# A minibinder against a putative squalene/phytoene synthase

The target was a putative squalene/phytoene synthase from Nitrobacteraceae, or possibly one domain of it: MSESHSKAADNAAYCAQLVRDHDFERYATTLFVSQHLRRPLLALAAFNVELSRIRDHVSQPLTGEIRLQWWRDLIDDVARGSVEASPVAAELMAAVAEYDLPRRDLSRLADARVFDLYDDPMPSLAVFERYCDDTAGRLFALSAQILGAAPDAVADAVHHAGVAQGIAEAIENLSLHAARKQLYLPQDVLAEAGAMEADIFAGRPTPQLTAAIGGLAVVAREHLGKALFLLREQKGEAARAFLPLAVVRRALSHDSLATGNPFTPQSISRLRMLWTMWRVTKSEAFRG

The starting binder had 94 residues: DDDLDFDDDDDDLSDDEREKLYQERKAILEFHFDEYEGNALEAVEDILKDEELDPKIREIFEEYKEKLEKGDDSEEVKEEVLERVLRRAMEKLR

This is the structural model for those sequences.
């Protein structure tokens, strides 16, 4: 048996498996792009998976901040030797070098994840929209750049896509967040609807919570519509970075947002996700 | 704007368009099962978690799950199941 395998091939396989297991939506997106572009997109998505799961692997927020600082040092070229110790770090930095990815965007994403480590609730819709722009929005921007878009050409679509995606994810993950004493639904939106944090953390569905979610869904649909409209002007493969919006549109269209239990969101199968994205590749915006 | 309609099907499809859609849906189903590398049971269990699955399609996959649990994992059974699912899916376009 050969004793050698390419370290780079092993690292790429690790990233692909990590994304397949923990962020199938972004894994599925890579199935609809040119083959050679899948690897850098999976590197970026694997980086996001690593950041988004830090809280799961630490017992104290400060330990999580140390892990985030490690990524910040890597991104800023402070810790070059440690790249070889992490398959995700190696693949991410190769993508940064090959596609000239703005390191500032990667640092913004890492910095935004500090919020995830603490139990402070999201204070306002405005702050939440900035969080979405710094997380989901950065992923859309970097993915579009890998797929050939000029950053300025997609900046407005990125902003709207990031906010729509972030709201949809907060609604979908409400039960998980509440179980962990996390609250991403903005306090000002909850207060306006009369929704109480105590009920949310108790997993208790209330008409006030449904109203708050309905209001957030309206905001998300407006951003989604603007993102999709702007993407009609985008030529080539770069619009396919935004295929996750196909899943967001489906989630925001459910009548259950108005009448269902927000703590038992509907599950989407991998087959339905693939079908949903495939259908969208046939539309003018995503045809390639 | 139908270009952005993610789940709607067009009832006015020509025979050629219907055949193309059938083959594309078949390819997606086959890809889904291939991602599970021969573990058809896991592939079916993923499908069945979809609470919006058409009731007739759910019934077909529940029957297939029972066969898989009894060890009947032949390619002939899988092909029959996929064909039944695809026929049902295409019926909903009417």
């Amino acid at each position: 048996m050969s004793e050698s395998h390419s370290k780079a091939a092993d690292n790429a396989a690790y990233c692909a498996q990590l994304v397949r297991d923990h962020d199938f939506e972004r894994y599925a997106t890579t199935l609809f792009v040119s083959q050679h572009l899948r690897r850098p997109l999976l590197a970026l998505a694997a980086f996001n998976v690593e950041l988004s799961r830090i809280r799961d692997h630490v017992s104290q927020p400060l330990t999580g901040e140390i892990r985030l600082q490690w990524w910040r040092d890597l991104i800023d070229d402070v810790a070059r030797g440690s790249v070889e110790a992490s398959p995700v770090a190696a693949e991410l930095m190769a993508a940064v070098a090959e596609y000239d990815l703005p390191r500032r965007d990667l640092s913004r994403l890492a910095d935004a994840r500090v919020f995830d480590l603490y139990d402070d609730p999201m204070p306002s819709l405005a702050v939440f929209e900035r969080y979405c722009d710094d997380t989901a929005g950065r992923l859309f921007a970097l993915s579009a750049q890998i797929l050939g878009a000029a950053p300025d050409a997609v900046a407005d679509a990125v902003h709207h896509a990031g906010v729509a995606q972030g709201i949809a994810e907060a609604i979908e993950n409400l039960s998980l967040h509440a179980a962990r004493k996390q609250l991403y639904l903005p306090q000002d939106v909850l207060a306006e609807a009369g929704a109480m944090e105590a009920d949310i953390f108790a997993g208790r569905p209330t008409p006030q919570l449904t109203a708050a979610i309905g209001g957030l869904a309206v905001v998300a649909r407006e951003h989604l519509g603007k993102a999709l409209f702007l993407l009609r002007e985008q030529k080539g493969e770069a619009a396919r970075a935004f295929l996750p919006l196909a899943v967001v549109r489906r989630a925001l269209s459910h009548d259950s947002l108005a009448t269902g239990n927000p703590f038992t969101p509907q599950s989407i199968s991998r087959l339905r996700m693939l079908w949903t994205m495939w259908r969208v590749t046939k539309s003018e915006a995503f045809r390639g | 704007d139908d270009d952005l309609d993610f789940d709607d099907d067009d009832d006015d499809l020509s025979d050629d368009e219907r055949e193309k859609l059938y083959q594309e849906r078949k390819a997606i189903l086959e890809f889904h099962f291939d991602e599970y590398e021969g573990n058809a049971l896991e592939a079916v269990e993923d499908i069945l978690k979809d609470e919006e699955l058409d009731p007739k399609i759910r019934e077909i996959f529940e029957e297939y799950k029972e066969k898989l649990e009894k060890g009947d994992d032949s390619e002939e059974v899988k092909e029959e199941v996929l064909e039944r699912v695809l026929r049902r899916a295409m019926e909903k376009l009417r």

The site combined hydrophobic and basic surfaces. The binder's first helix lay against target Leu271, Leu274, Trp275 and Trp278, while its N-terminal loop reached toward target Leu228 and Val280. Acidic binder side chains paired with target Arg20, Arg232, Arg250, Arg272 and Lys282.

All structures, and all gains, losses and ties in binding, were computed rather than measured. Each mutant was made from, and compared with, the running best, initially the starting design.

## 1. Asp9Leu/Asp50Pro

The Asp9Leu/Asp50Pro mutant was predicted to engage the target far less strongly than the running best did. In a binder loop, Asp50 had formed a salt bridge with target Arg272, whereas proline only grazed target Gln266 and Ser267. Binder Leu9 found a new contact with target Lys282, but the pose shifted and the N-terminal loop lost its hold on target Leu228, Arg232 and Val280. The missing charge or proline's constrained backbone may have been responsible, although neither substitution was isolated here.

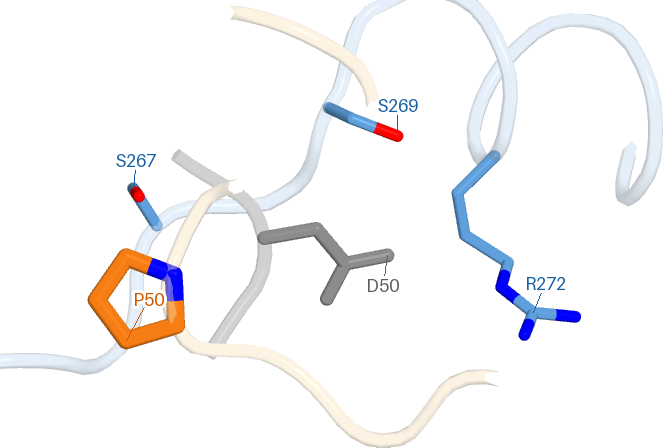
Asp50Pro beside target Ser267, Ser269 and Arg272, with the old side chain in gray, the new one in orange and target residues in blue. Only one of the repeated predictions is pictured each time, with dashes for its possible hydrogen bonds; the text follows the consensus of the predictions, so the two can differ.

## 2. Asp8Phe/Glu24Arg

The computed effect of Asp8Phe/Glu24Arg was to weaken binding. Glu24, in the binder's first helix, had rested on target Trp278 and paired with target Lys282. Arginine kept the packing but, being positive itself, could not pair with lysine. Binder Phe8 settled against target Arg279, which aspartate had only brushed, while the pose moved and other N-terminal contacts were lost. Charge reversal was a plausible contributor to the decline.

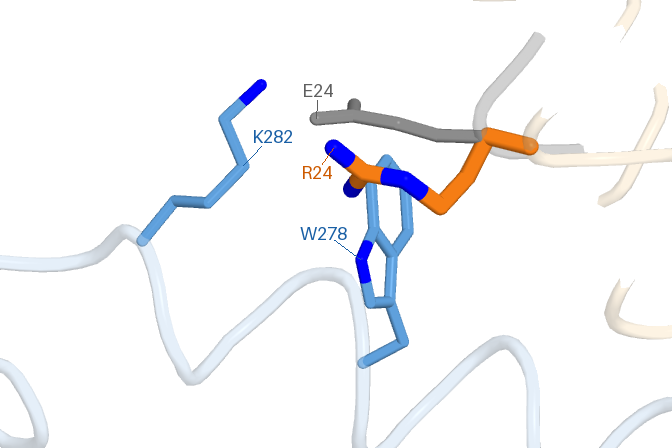
Glu24Arg with target Trp278 and Lys282.

## 3. Phe6Tyr/Glu24Phe

Carrying Phe6Tyr/Glu24Phe, the binder was expected to attach far less firmly. Its Phe6 had lain against target Arg249 and Val280, and tyrosine added a hydroxyl to that ring. Phenylalanine at binder position 24 removed the charge that had paired with target Lys282. The mutant could not be placed reliably on the target, so there were no new contacts from which to explain the loss.

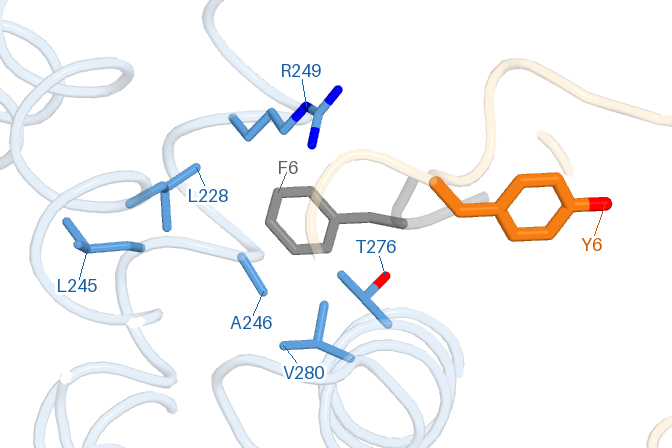
Phe6Tyr, with the mutant laid onto the earlier design's pose, among target residues including Leu228, Arg249 and Val280.

## 4. Asp1Thr/Leu29Tyr

For Asp1Thr/Leu29Tyr, the prediction was much worse binding. Threonine at the binder's N-terminus gave up the salt bridge to target Arg232. In the first helix, binder Tyr29 met target Leu271 just as leucine had, and binder Asp50 gained a hydrogen bond to target Ser269. These modest changes did not readily explain so large a decline, though a bulky phenol may have fitted the aliphatic surface less well.

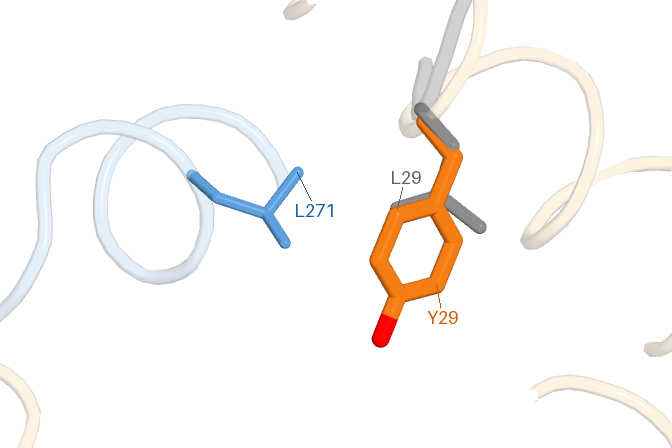
Leu29Tyr beside target Leu271.

## 5. His32Trp/Glu51Tyr

In the model, His32Trp/Glu51Tyr engaged the target far less strongly than the running best did. Trp32, in the binder's first helix, retained histidine's contacts with target Arg270 and Leu271 and also reached target Phe24. Binder Tyr51 leaned on target Gln266, which glutamate had scarcely met. The pose shifted, adding packing elsewhere and breaking the salt bridge to target Arg232. The larger rings may have gained their contacts by pushing the binder out of a better position.

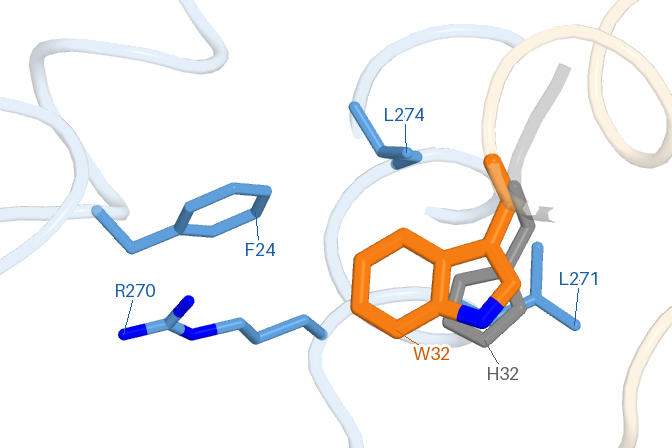
His32Trp with target Phe24, Arg270, Leu271 and Leu274.

## 6. Glu52Ser

Glu52Ser left predicted binding about as it was. This binder loop glutamate had formed a salt bridge with target Arg250 and a hydrogen bond with target His254. Serine instead made hydrogen bonds to target Arg250 and Arg272. A small neutral hydroxyl could apparently stand in for the carboxylate, but it offered no advantage and was not kept.

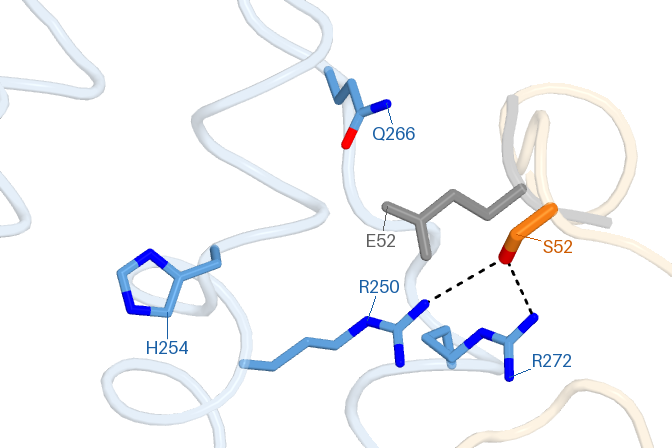
Glu52Ser with target Arg250, His254, Gln266 and Arg272.

## 7. Asp1Glu/Glu24Met

With Asp1Glu/Glu24Met, the binder was predicted to attach less firmly. Its Glu1, although still acidic, did not maintain the salt bridge to target Arg232. Binder Met24 preserved the packing against target Trp278 but had no charge to offer target Lys282. The result again suggested that an acid belonged at position 24, with the caveat that each replacement there had come with a second substitution.

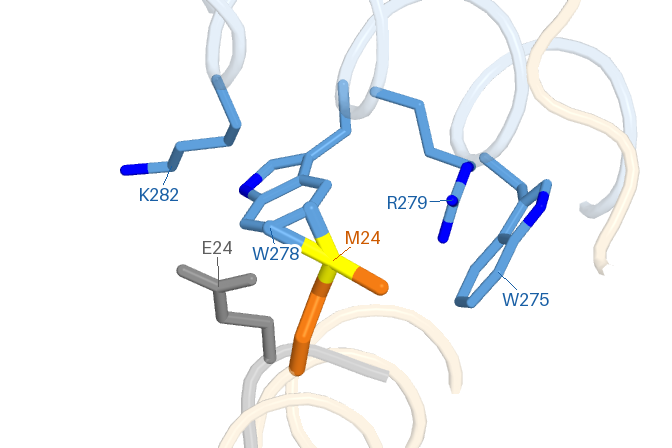
Glu24Met with target Trp275, Trp278, Arg279 and Lys282.

## 8. Glu35Lys

The computed verdict on Glu35Lys was that it bound far worse. Glu35, in the binder's first helix, had made a salt bridge with target Arg20 and a hydrogen bond with target Tyr27. Lysine lay along target Arg20, Phe24 and Arg270, bringing its positive charge close to that of Arg270. Exchanging attraction for repulsion probably accounted for much of the loss. Binder Asp1 also parted from target Arg232.

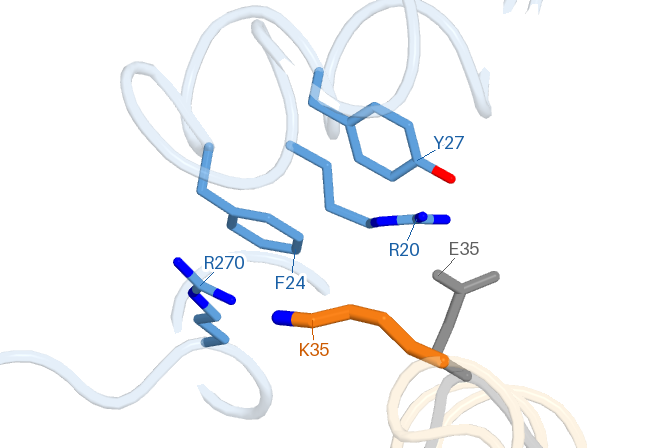
Glu35Lys with target Arg20, Phe24, Tyr27 and Arg270.

## 9. Ile47Tyr

The Ile47Tyr mutant was modelled as engaging the target far less strongly than the running best did. From the binder's second helix, both the old and the new side chain touched target Leu271. The losses appeared in the first helix, where binder Phe31 left target Leu274, binder His32 left target Leu271, and binder Glu35 lost its salt bridge to target Arg20. Tyrosine seemed too large to fit without disturbing the neighboring helix.

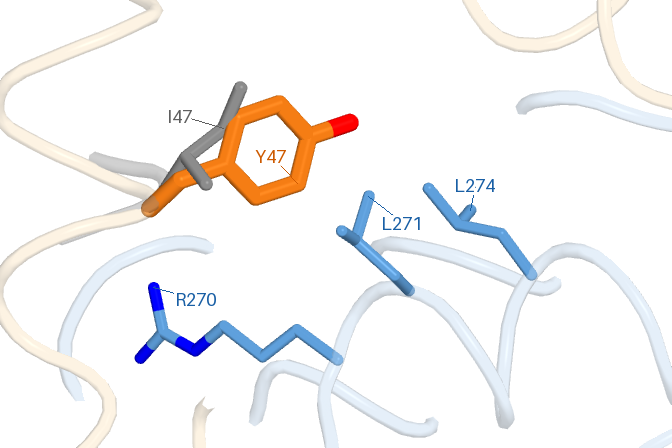
Ile47Tyr, with the old binder laid onto the new pose, beside target Arg270, Leu271 and Leu274.

## 10. Glu51Gly

Glu51Gly had essentially no effect on computed binding, and the starting design remained the running best. The binder's loop glutamate had only skimmed target Gln266, and glycine made similarly faint contact with target Ser267. The salt bridge between binder Asp1 and target Arg232 disappeared without evident cost, suggesting that its loss had not been the main problem in earlier mutants.

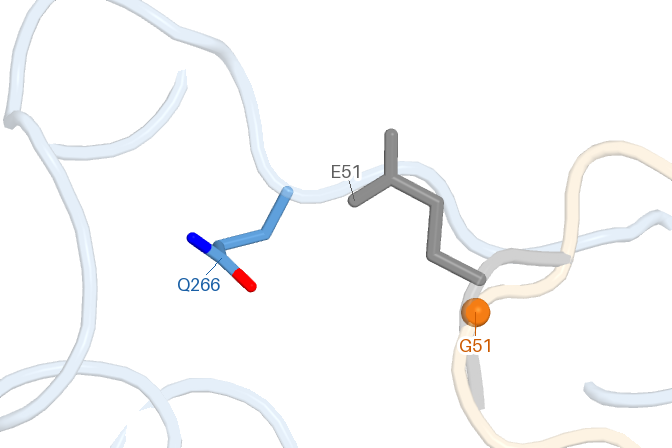
Glu51Gly beside target Gln266.

## 11. Leu4Trp/Ile47Thr

Carrying Leu4Trp/Ile47Thr, the binder was expected to attach more firmly, and this mutant became the running best. In the binder's N-terminal loop, Leu4 had touched target Leu228 and made a backbone hydrogen bond to target Arg249. Tryptophan instead spread across a hydrophobic patch formed by target Leu228, Leu245, Ala246, Val280 and Phe286, while binder Phe6 relinquished target Val280.

The smaller binder Thr47 still met target Leu271. Target Trp278 also gained a hydrogen bond with binder Glu24 and packing from binder Arg25. Burial of the broad indole ring offered the likeliest explanation for the gain, but the two substitutions were not tested apart, and both were carried forward.

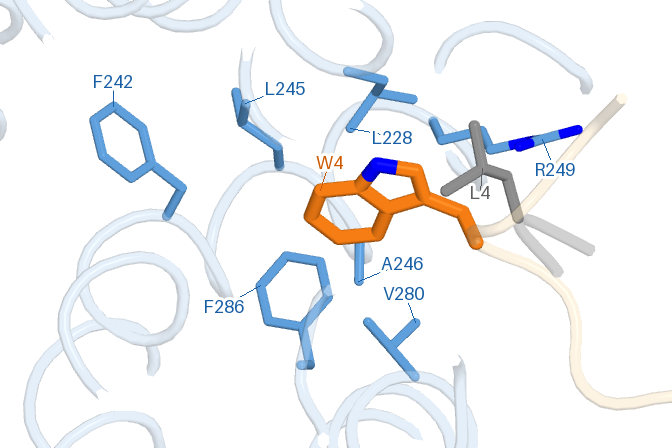
Leu4Trp among target residues including Leu228, Leu245, Ala246, Val280 and Phe286.

## 12. Glu35Ser

For Glu35Ser, the prediction was better binding, and the substitution joined the running best. Binder Glu35 had engaged target Arg20 and Tyr27 through its long acidic side chain. Serine sat against target Arg20 and Phe24, with backbone hydrogen bonds to target Arg20 and Arg270 and a side-chain hydrogen bond to the latter. Its neighbors gained packing as well: binder Phe31 on target Ala28, binder Tyr36 on target Arg270, and binder Glu37 on target Arg20.

A short, neutral side chain probably let this stretch of backbone approach the arginines, without the bulk or repulsion that lysine had brought. Target Arg20 still had an acidic partner in binder Glu37.

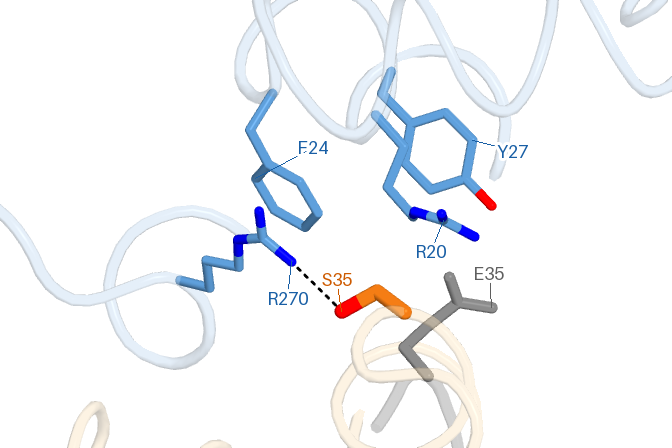
Glu35Ser with target Arg20, Phe24, Tyr27 and Arg270.

## 13. His32Leu

The His32Leu mutant was predicted to engage the target about as strongly as the running best did, and was not retained. Leucine kept histidine's contact with target Leu271 and added target Arg270, but binder Leu29 lost touch with target Leu271. The changes may have offset one another, and histidine's polar ring appeared dispensable.

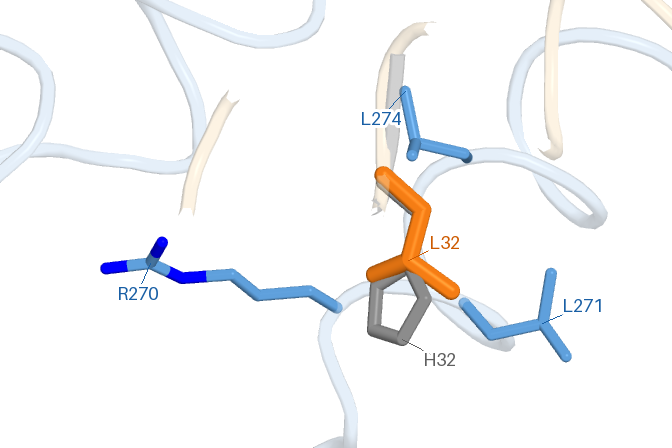
His32Leu with target Arg270, Leu271 and Leu274.

## 14. Asp10Phe/His32Leu

The net effect of Asp10Phe/His32Leu was to leave modelled binding about the same. Binder Asp10 had lacked a stable partner, whereas phenylalanine reached from the loop to target Trp278 and Lys282. Binder Leu32 touched target Arg270 and Leu274 as well as Leu271. However, binder Phe6 left target Lys282 and binder Leu29 left target Leu271, so the new side chains may largely have taken over surface already covered. Neither was kept.

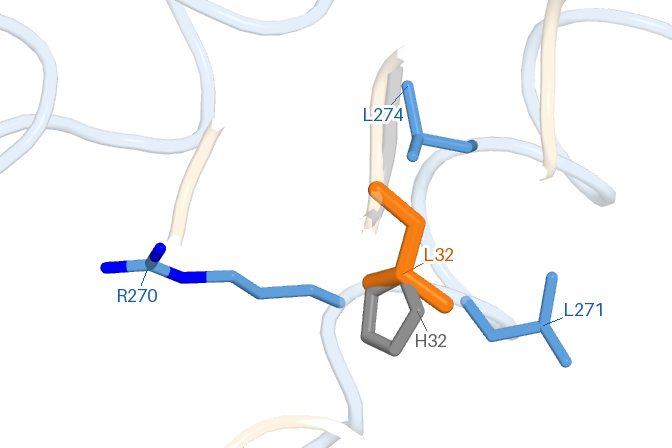
The His32Leu substitution of the double mutant, beside target Arg270, Leu271 and Leu274.

## 15. Asp10Phe/Glu37Gln

With Asp10Phe/Glu37Gln, the binder was expected to attach with roughly equal firmness, so the running best stood. Binder Phe10 again reached target Trp278, and binder Phe6 again lost target Lys282. In the loop after the first helix, binder Gln37 stayed against target Arg20, with a hydrogen bond replacing glutamate's salt bridge. A neutral amide seemed adequate, although the other substitution could have masked a cost.

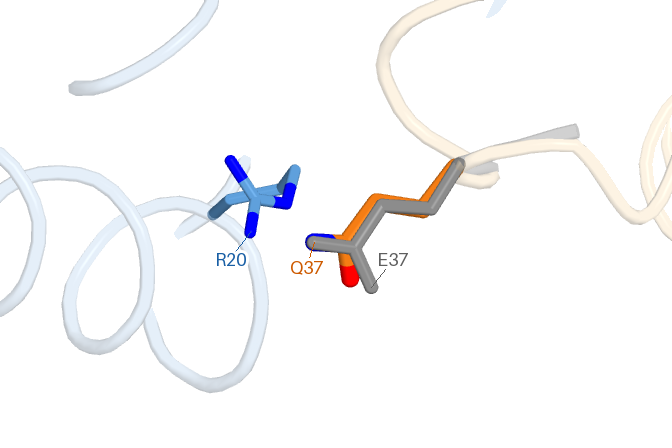
Glu37Gln beside target Arg20.

## 16. Asp9Leu/Lys70Ala

The computed verdict on Asp9Leu/Lys70Ala was that it bound about the same, and it was set aside. Neither binder position, 9 in the loop or 70 in the third helix, made lasting contact with the target before or after substitution. Binder Phe6 lost its contact with target Lys282 at no apparent cost. Tolerance of Leu9 here pointed toward Asp50Pro as the harmful change in the first mutant, though the background differed.

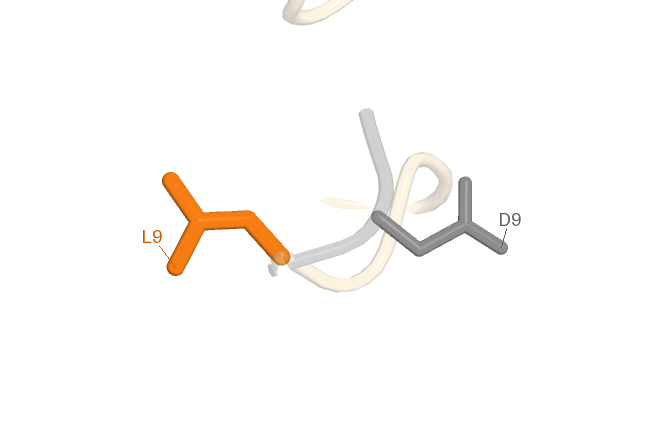
Asp9Leu, with no target residue near enough to be drawn.

## 17. Asp9Leu/Glu37Gln

In the model, Asp9Leu/Glu37Gln engaged the target about as strongly as the running best did, and it was not adopted. Binder position 9 again had no settled partner, and binder Gln37 again exchanged the salt bridge to target Arg20 for a hydrogen bond. A tie with a different companion substitution strengthened the inference that position 37 did not require a charge.

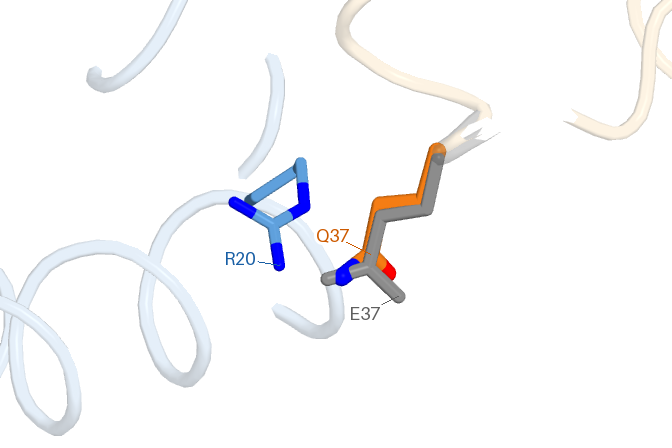
The Glu37Gln substitution of this mutant, with target Arg20.

## The final design and what the target favored

The best design overall was Leu4Trp/Glu35Ser/Ile47Thr, which had a confidently modelled interface and was predicted to bind far better than the starting design.

Its sequence was: DDDWDFDDDDDDLSDDEREKLYQERKAILEFHFDSYEGNALEAVEDTLKDEELDPKIREIFEEYKEKLEKGDDSEEVKEEVLERVLRRAMEKLR

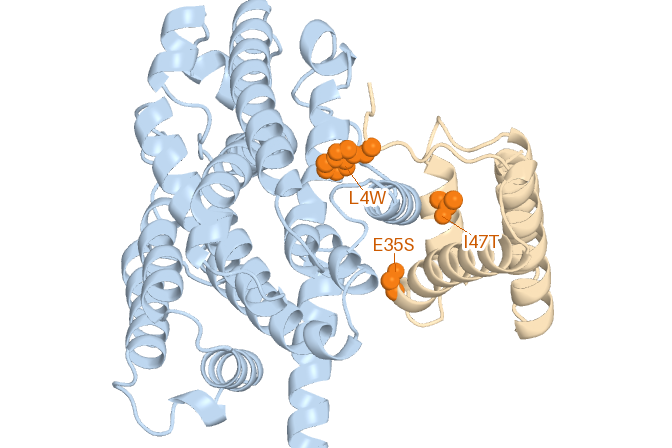
The whole final complex, with the target in pale blue, the binder in pale orange and side chains that differ from the start as orange spheres.

The predictions favored a binder whose first helix covered target Leu271, Leu274, Trp275 and Trp278, using binder Leu21, Arg25, Ile28, Leu29, Phe31 and His32. They preferred a large aromatic residue at binder position 4, on the patch around target Leu245 and Phe286, at least in company with threonine at position 47. At binder position 35 they favored a small hydrogen-bonding residue facing target Arg20 and Arg270.

Acids appeared worth keeping at binder positions 24 and 50, opposite target Lys282 and Arg272, although that evidence came from double mutants. Neutral polar residues sufficed at binder positions 37 and 52, and leucine served as well as histidine at 32. Mutants with extra hydrophobic residues at binder positions 8 to 10 brought no predicted gain.

The predictions argued most directly against a positive charge at binder position 35 and a bulky ring at 47. With less certainty, they also disfavored proline at 50 and larger aromatics at 29 or 32, where the binder probably had little room to spare around target Leu271.